Scientist: The target is a response regulatory domain-containing protein from Pedobacter.

Target sequence: MAKRIFVLEDDQGISEIVEMVLESEGYQVSCFSNVASFNAALSAPPADLYLLDIMLPDGNGLEVRKSLSQNELTSKQPVLVMSAHTNSPEDINWPGPQYFIAKPFDIAELTERIASLIKD

Starting binder: MSELERMIERLEGMRRRLEARLVRVIASDDEEDREERIAEVIWLIELVNPLIEMIEKVMEELERQQ

This is the structural model for those sequences.
């Protein structure tokens, strides 16, 4: 069974590229452009990884990460946050820098980080 | 249409949309974040170009095996 990734990103250019890159690596990808649709899609079984952008039209991806960590369905699943380098150091240091990927990133950086987190 | 042909068409469409977006961002009113927006679009084009090149090389190799 292919590993499943949920992507929360409102920029269609970014989400299309990320979707294609991850699908080319064999992942099953679902993309959501807002927090409401992302939350509505959460169900058993959980995705194998959640990839979140911080800036969203109806919320903040760091608040979504916190919510996922508090939800028993998703709390054990890895969450990777896409960040701009100007984000607060406090935000990017919890739960650790490996759970953030800074824009701009290249294809290898994205795919290697996701593969590493899913193996955990 | 083959899966590789569908992928290349999708990537080429993405590139055209990104190039049009770049033109629009460059032409917009001067805003404090215009350079950052330009850099972001260039970043996305630079993600797309090597994917197109990789798929084109795979397609060429498969055609040579015909």
């Amino acid at each position: 069974m292919a590993k499943r990734i949920f992507v929360l990103e409102d920029d269609q250019g970014i989400s299309e590229i990320v979707e294609m890159v991850l699908e080319s690596e064999g992942y099953q990808v679902s993309c959501f452009s807002n927090v409401a649709s992302f939350n509505a899609a959460l169900s058993a079984p959980p995705a194998d990884l959640y990839l979140l952008d911080i800036m969203l039209p109806d919320g903040n991806g760091l608040e979504v990460r916190k919510s996922l960590s508090q939800n028993e369905l998703t709390s054990k699943q890895p969450v990777l946050v896409m960040s701009a380098h100007t984000n607060s150091p406090e935000d990017i240091n919890w739960p650790g820098p490996q759970y953030f990927i800074a824009k701009p990133f290249d294809i290898a950086e994205l795919t290697e980080r996701i593969a590493s987190l899913i193996k955990d | 249409m083959s899966e590789l042909e569908r992928m290349i068409e999708r990537l080429e469409g993405m590139r055209r949309r990104l190039e049009a977006r770049l033109v629009r961002v460059i032409a917009s009113d001067d805003e404090e974040d215009r350079e950052e927006r330009i850099a972001e679009v260039i970043w996305l084009i630079e993600l797309v170009n090597p994917l197109i090149e990789m798929i084109e090389k795979v397609m060429e190799e498969l055609e040579r095996q015909q």

All structures and changes in binding here are predicted, not measured.

Scientist: The binder's I38, in helix 2, makes no lasting contact with the target. Is it true that I38->V would leave binding unaffected?

Colleague: Yes, essentially unaffected in the prediction. Valine also stays clear of the target, and we keep I38.

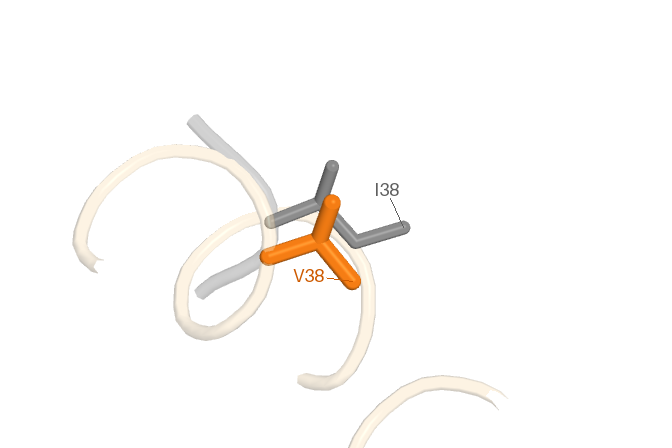
I38->V, with no target residue nearby; close-ups show old side chains in gray, new ones in orange and target residues in blue. Only one of the repeated predictions is pictured each time, with dashes for its possible hydrogen bonds; the discussion ignores those that don't recur across predictions.

Scientist: M14, in binder helix 1, rests against the target's E16, I17 and M20. How does M14->Y compare with the baseline?

Colleague: It probably underperforms by a wide margin. No reliable binding arrangement emerges. Flexible methionine can mold itself to the target helix, which a rigid ring may be unable to do.

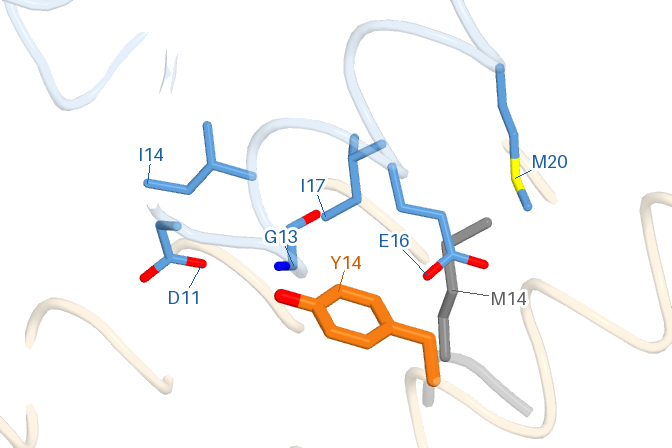
M14->Y beside the target's D11, G13, I14, E16, I17 and M20.

Scientist: The binder's W43, in helix 2, lies against the target's I14, K103, P104 and F105, and hydrogen-bonds to the F105 backbone. Is W43->I a gain, a loss or neutral?

Colleague: A large predicted loss, with the binder's placement uncertain. Isoleucine lacks both the broad ring and its hydrogen-bond donor, and either could matter.

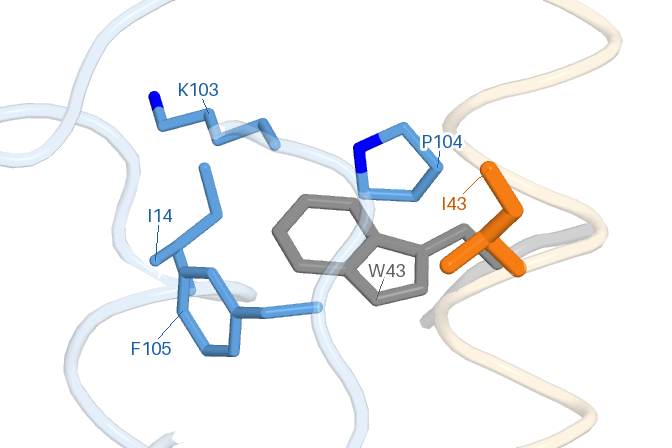
W43->I, overlaid on the earlier pose, with the target's I14, K103, P104 and F105.

Scientist: R10, in binder helix 1, forms a salt bridge with the target's E19 and touches its M20. What would you expect from R10->Y?

Colleague: Weaker binding, likely, and the mutant has no dependable docking position. Tyrosine gives up the positive charge, which presumably suits this acidic stretch of the target.

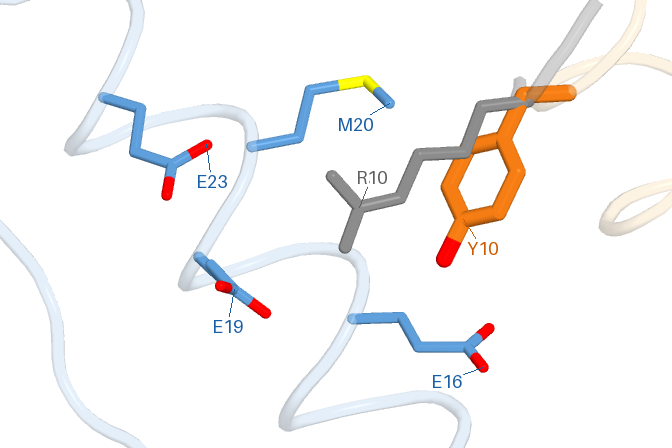
R10->Y near the target's E16, E19, M20 and E23.

Scientist: Binder M14 meets the target's E16, I17 and M20, while L47, in helix 2, meets its I17 and D106. Is M14->R + L47->Y an improvement?

Colleague: No, it's predicted to be a big step backward, without a trustworthy pose. A charge or a bulkier ring beside the target's greasy I17 could be responsible, but the two changes can't be separated.

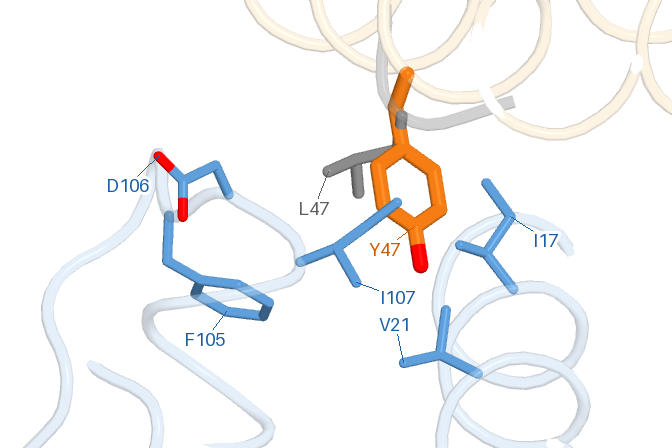
L47->Y, overlaid on the earlier pose, with the target's I17, V21, F105, D106 and I107.

Scientist: L51, in binder helix 2, touches the target's V21 and I107. Tell me whether L51->V makes binding better or worse.

Colleague: Better, as modelled, so this becomes the baseline. Valine keeps both partners. The binder's M54 now reaches the target's V21 and S24, and its E40 pairs with the target's K103. Meanwhile binder L47 leaves target D106, and binder V48 leaves target I17. The shorter side chain may let the helix settle differently.

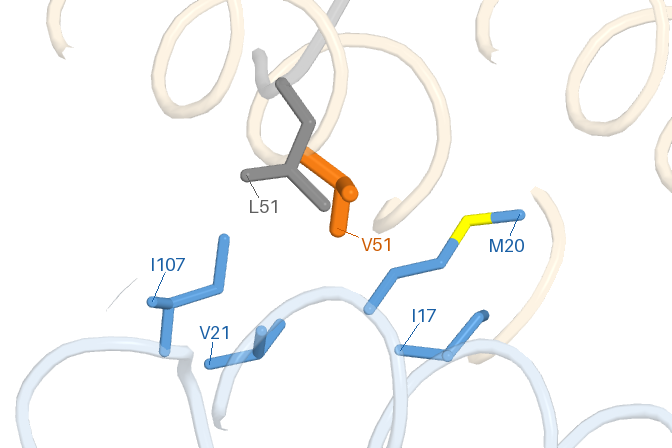
L51->V with the target's I17, M20, V21 and I107.

Scientist: In this baseline, binder M14 contacts the target's E16 and I17. Would M14->A leave binding unaffected?

Colleague: No, predicted binding drops. Alanine only grazes the target's E16, I17 and M20. New contacts form elsewhere, but the binder's E40 and M54 lose those they had gained. With tyrosine also faring poorly, position 14 seems to need both reach and flexibility.

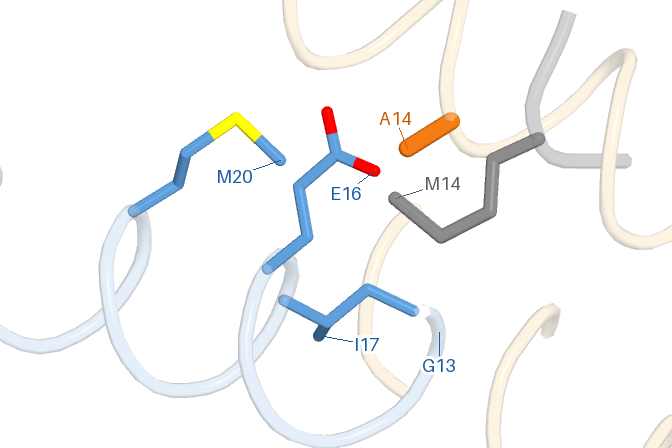
M14->A facing the target's G13, E16, I17 and M20.

Scientist: L44, in binder helix 2, sits against the target's G13, I14 and I17. How would you rate L44->W?

Colleague: It probably falls far below the baseline, and no convincing complex is predicted. Leucine already lies close to the target helix, so tryptophan may simply not fit.

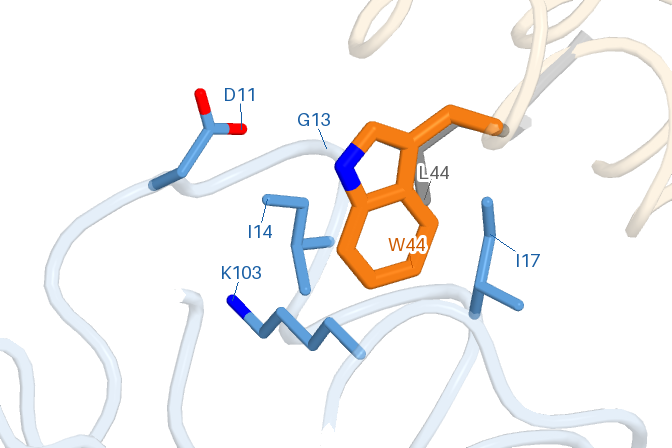
L44->W among the target's D11, G13, I14, I17 and K103.

Scientist: D30 is in the binder's loop, with no regular target partner. Gain, loss or neutral for D30->P?

Colleague: Neutral, by prediction. Proline makes no contact either, and the loop apparently tolerates its stiffness. D30 stays.

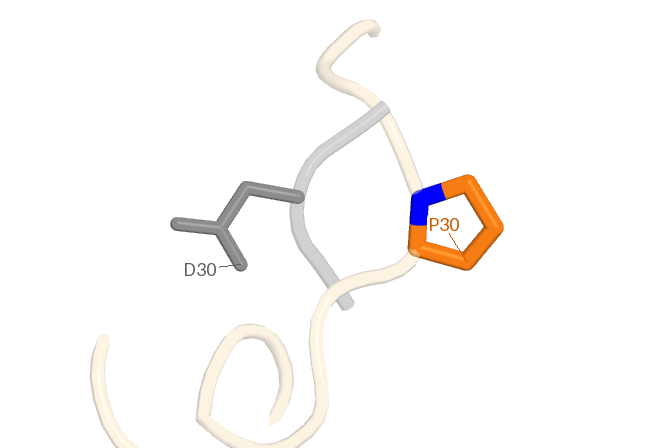
D30->P, with the old binder overlaid on the new pose and no target residue nearby.

Scientist: L18, in binder helix 1, has no consistent contact with the target. What should I expect from L18->F?

Colleague: Stronger binding, probably, and it becomes the baseline. Phenylalanine reaches the target's G13 and I17. Glycine has no side chain, which plausibly leaves room for a ring. The gain comes even though the binder's L44 and L47 lose target I17, and its M54 loses target S24.

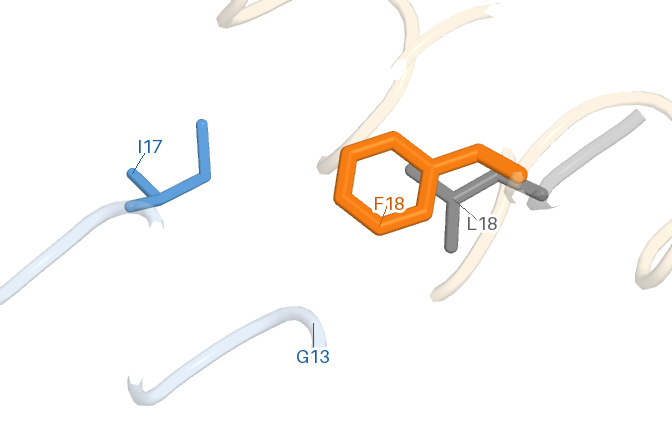
L18->F beside the target's G13 and I17.

Scientist: E9, in binder helix 1, doesn't engage the target. E40, in helix 2, touches the target's I14 and pairs with its K103, but sits near its like-charged D11. Does E9->A + E40->T improve on the baseline?

Colleague: Yes, a large predicted improvement, and both changes carry forward. A9 makes no contact, while T40 keeps the target's I14 and sheds both the salt bridge and the repulsion. Relief near D11 may outweigh the lost pairing, or alanine may steady helix 1. Neither change appears alone, so the credit can't be assigned.

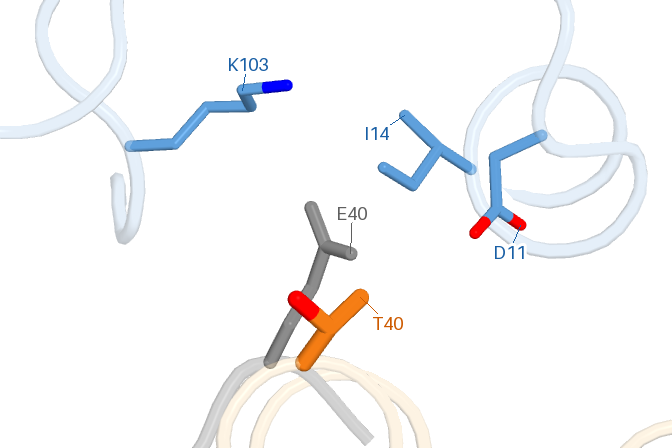
E40->T with the target's D11, I14 and K103.

Scientist: Binder V51 touches the target's V21 and I107, and E53, also in helix 2, has no target partner. Is V51->I + E53->R better or worse?

Colleague: Much worse, the prediction says. I51 keeps the target's I107 but loses V21, and R53 makes no contact. The binder's M54 also loses target V21 and its M14 loses target I17, though its L44 and L47 regain contacts. A larger residue at 51 may unseat the helix, but the charge reversal could contribute too.

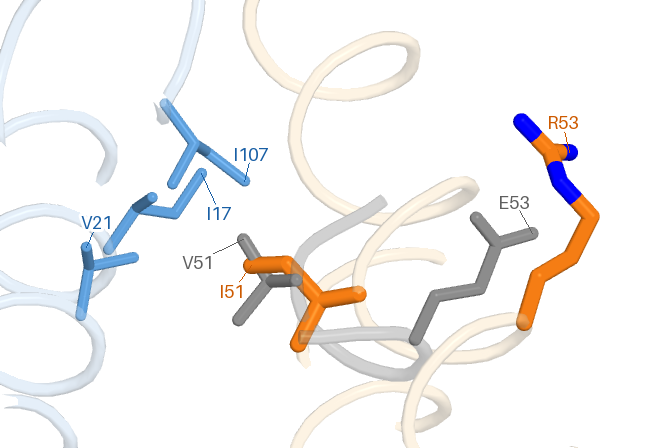
V51->I + E53->R, with the target's I17, V21 and I107.

Scientist: I8, in binder helix 1, has no sustained target contact. Is it true that I8->L leaves binding as it is?

Colleague: No, computed binding falls sharply. Leucine doesn't touch the target either, yet binder V51 loses the target's V21 and I107, and binder M54 loses V21, despite gains elsewhere. Local contacts don't explain this; perhaps the binder's helices fit together differently.

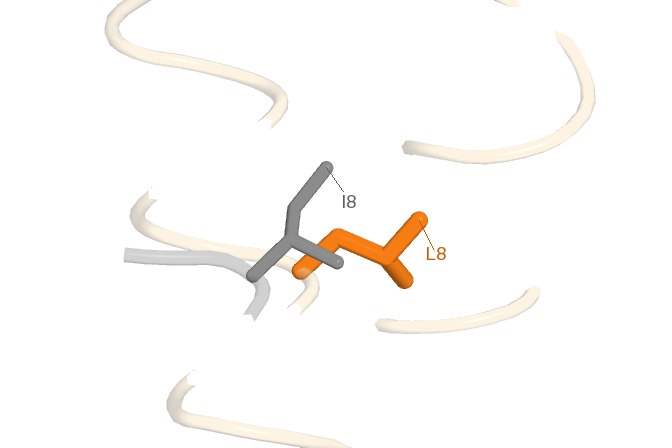
I8->L, with no target residue close enough to draw.

Scientist: I55, in binder helix 2, just brushes the target's M20 and S24. How does I55->W measure up?

Colleague: It probably does far worse than the baseline. Tryptophan finds no lasting partner. The binder's V51 and M54 both lose the target's V21, while its L47 regains the target's I17 and D106. The bulk may displace this end of the helix.

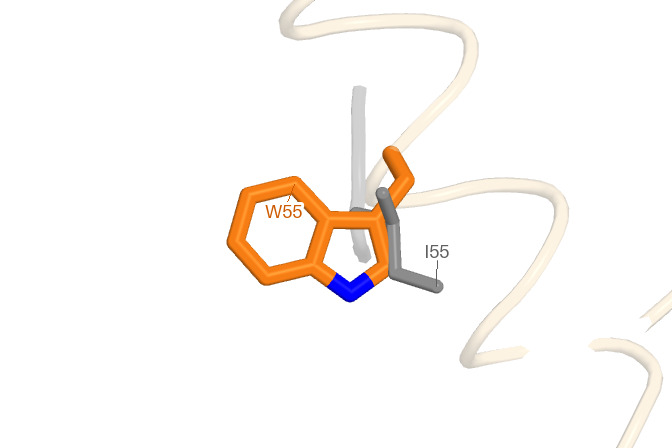
I55->W, with the old binder overlaid on the new pose and no target residue nearby.

Scientist: E35, in binder helix 2, doesn't engage the target. Would you call E35->D a gain, a loss or neutral?

Colleague: Neutral, as computed. Aspartate keeps the charge and likewise makes no contact. The baseline stands.

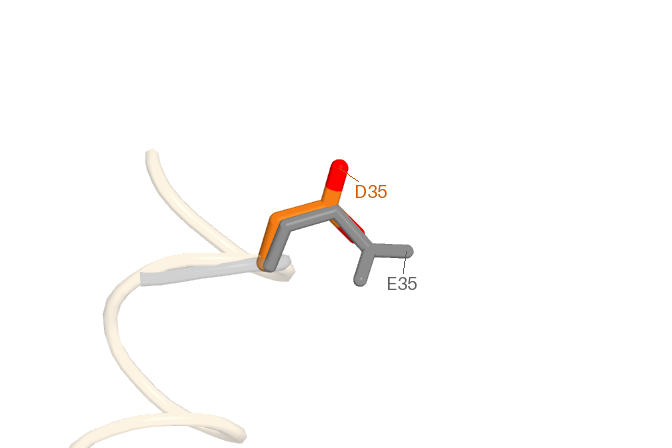
E35->D, with no target residue in range.

Scientist: L11, in binder helix 1, leans on the target's M20. What would you expect from L11->A?

Colleague: Roughly unchanged binding is expected, so L11 stays. Alanine only skims M20, but binder V51 shifts from the target's V21 to M20, binder L47 reaches target I17, and binder M54 reaches target S24. Those adjustments may compensate.

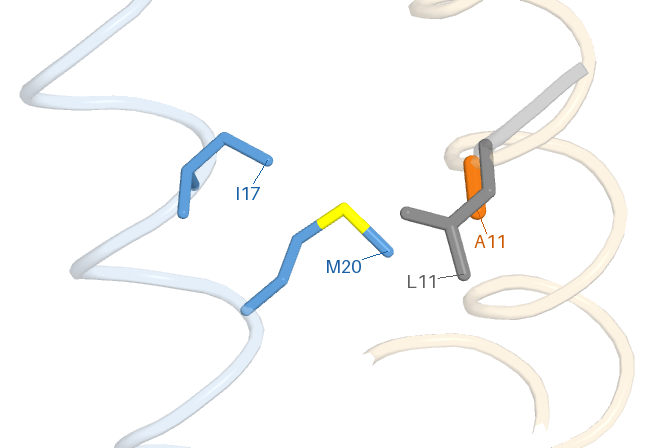
L11->A near the target's I17 and M20.

Scientist: Which design comes out best overall?

Colleague: The one carrying E9->A + L18->F + E40->T + L51->V. It is predicted to bind far better than the start, with a confidently modelled interface.

Final binder: MSELERMIARLEGMRRRFEARLVRVIASDDEEDREERIATVIWLIELVNPVIEMIEKVMEELERQQ

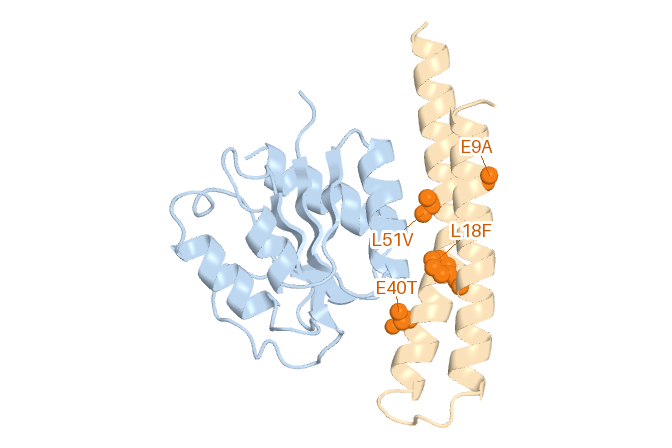
The final complex, with the target pale blue, the binder pale orange and side chains that differ from the start as orange spheres.

Scientist: So what does this target want from a binder?

Colleague: The predictions favor closely fitted nonpolar side chains along its helix from G13 to V21. That means a flexible methionine at binder position 14, phenylalanine at 18 over the target's G13 and I17, leucine at 44, and a compact valine at 51 against the target's V21 and I107, supported by M54. The binder's W43 covers the target's K103 to F105 and supplies a backbone hydrogen bond, while L11 seems more dispensable.

At the edge, the predictions favor positive charge: the binder's R10 and R17 pair with the target's E16, and its R21 with the target's D11. A small neutral residue at binder position 40 looks suitable, though that evidence is shared with E9->A.

They disfavor tyrosine at binder positions 10 and 14, tryptophan at 44 and 55, and shrinking M14 or W43. Positions away from the target also need care, since even I8->L is predicted to cost a great deal.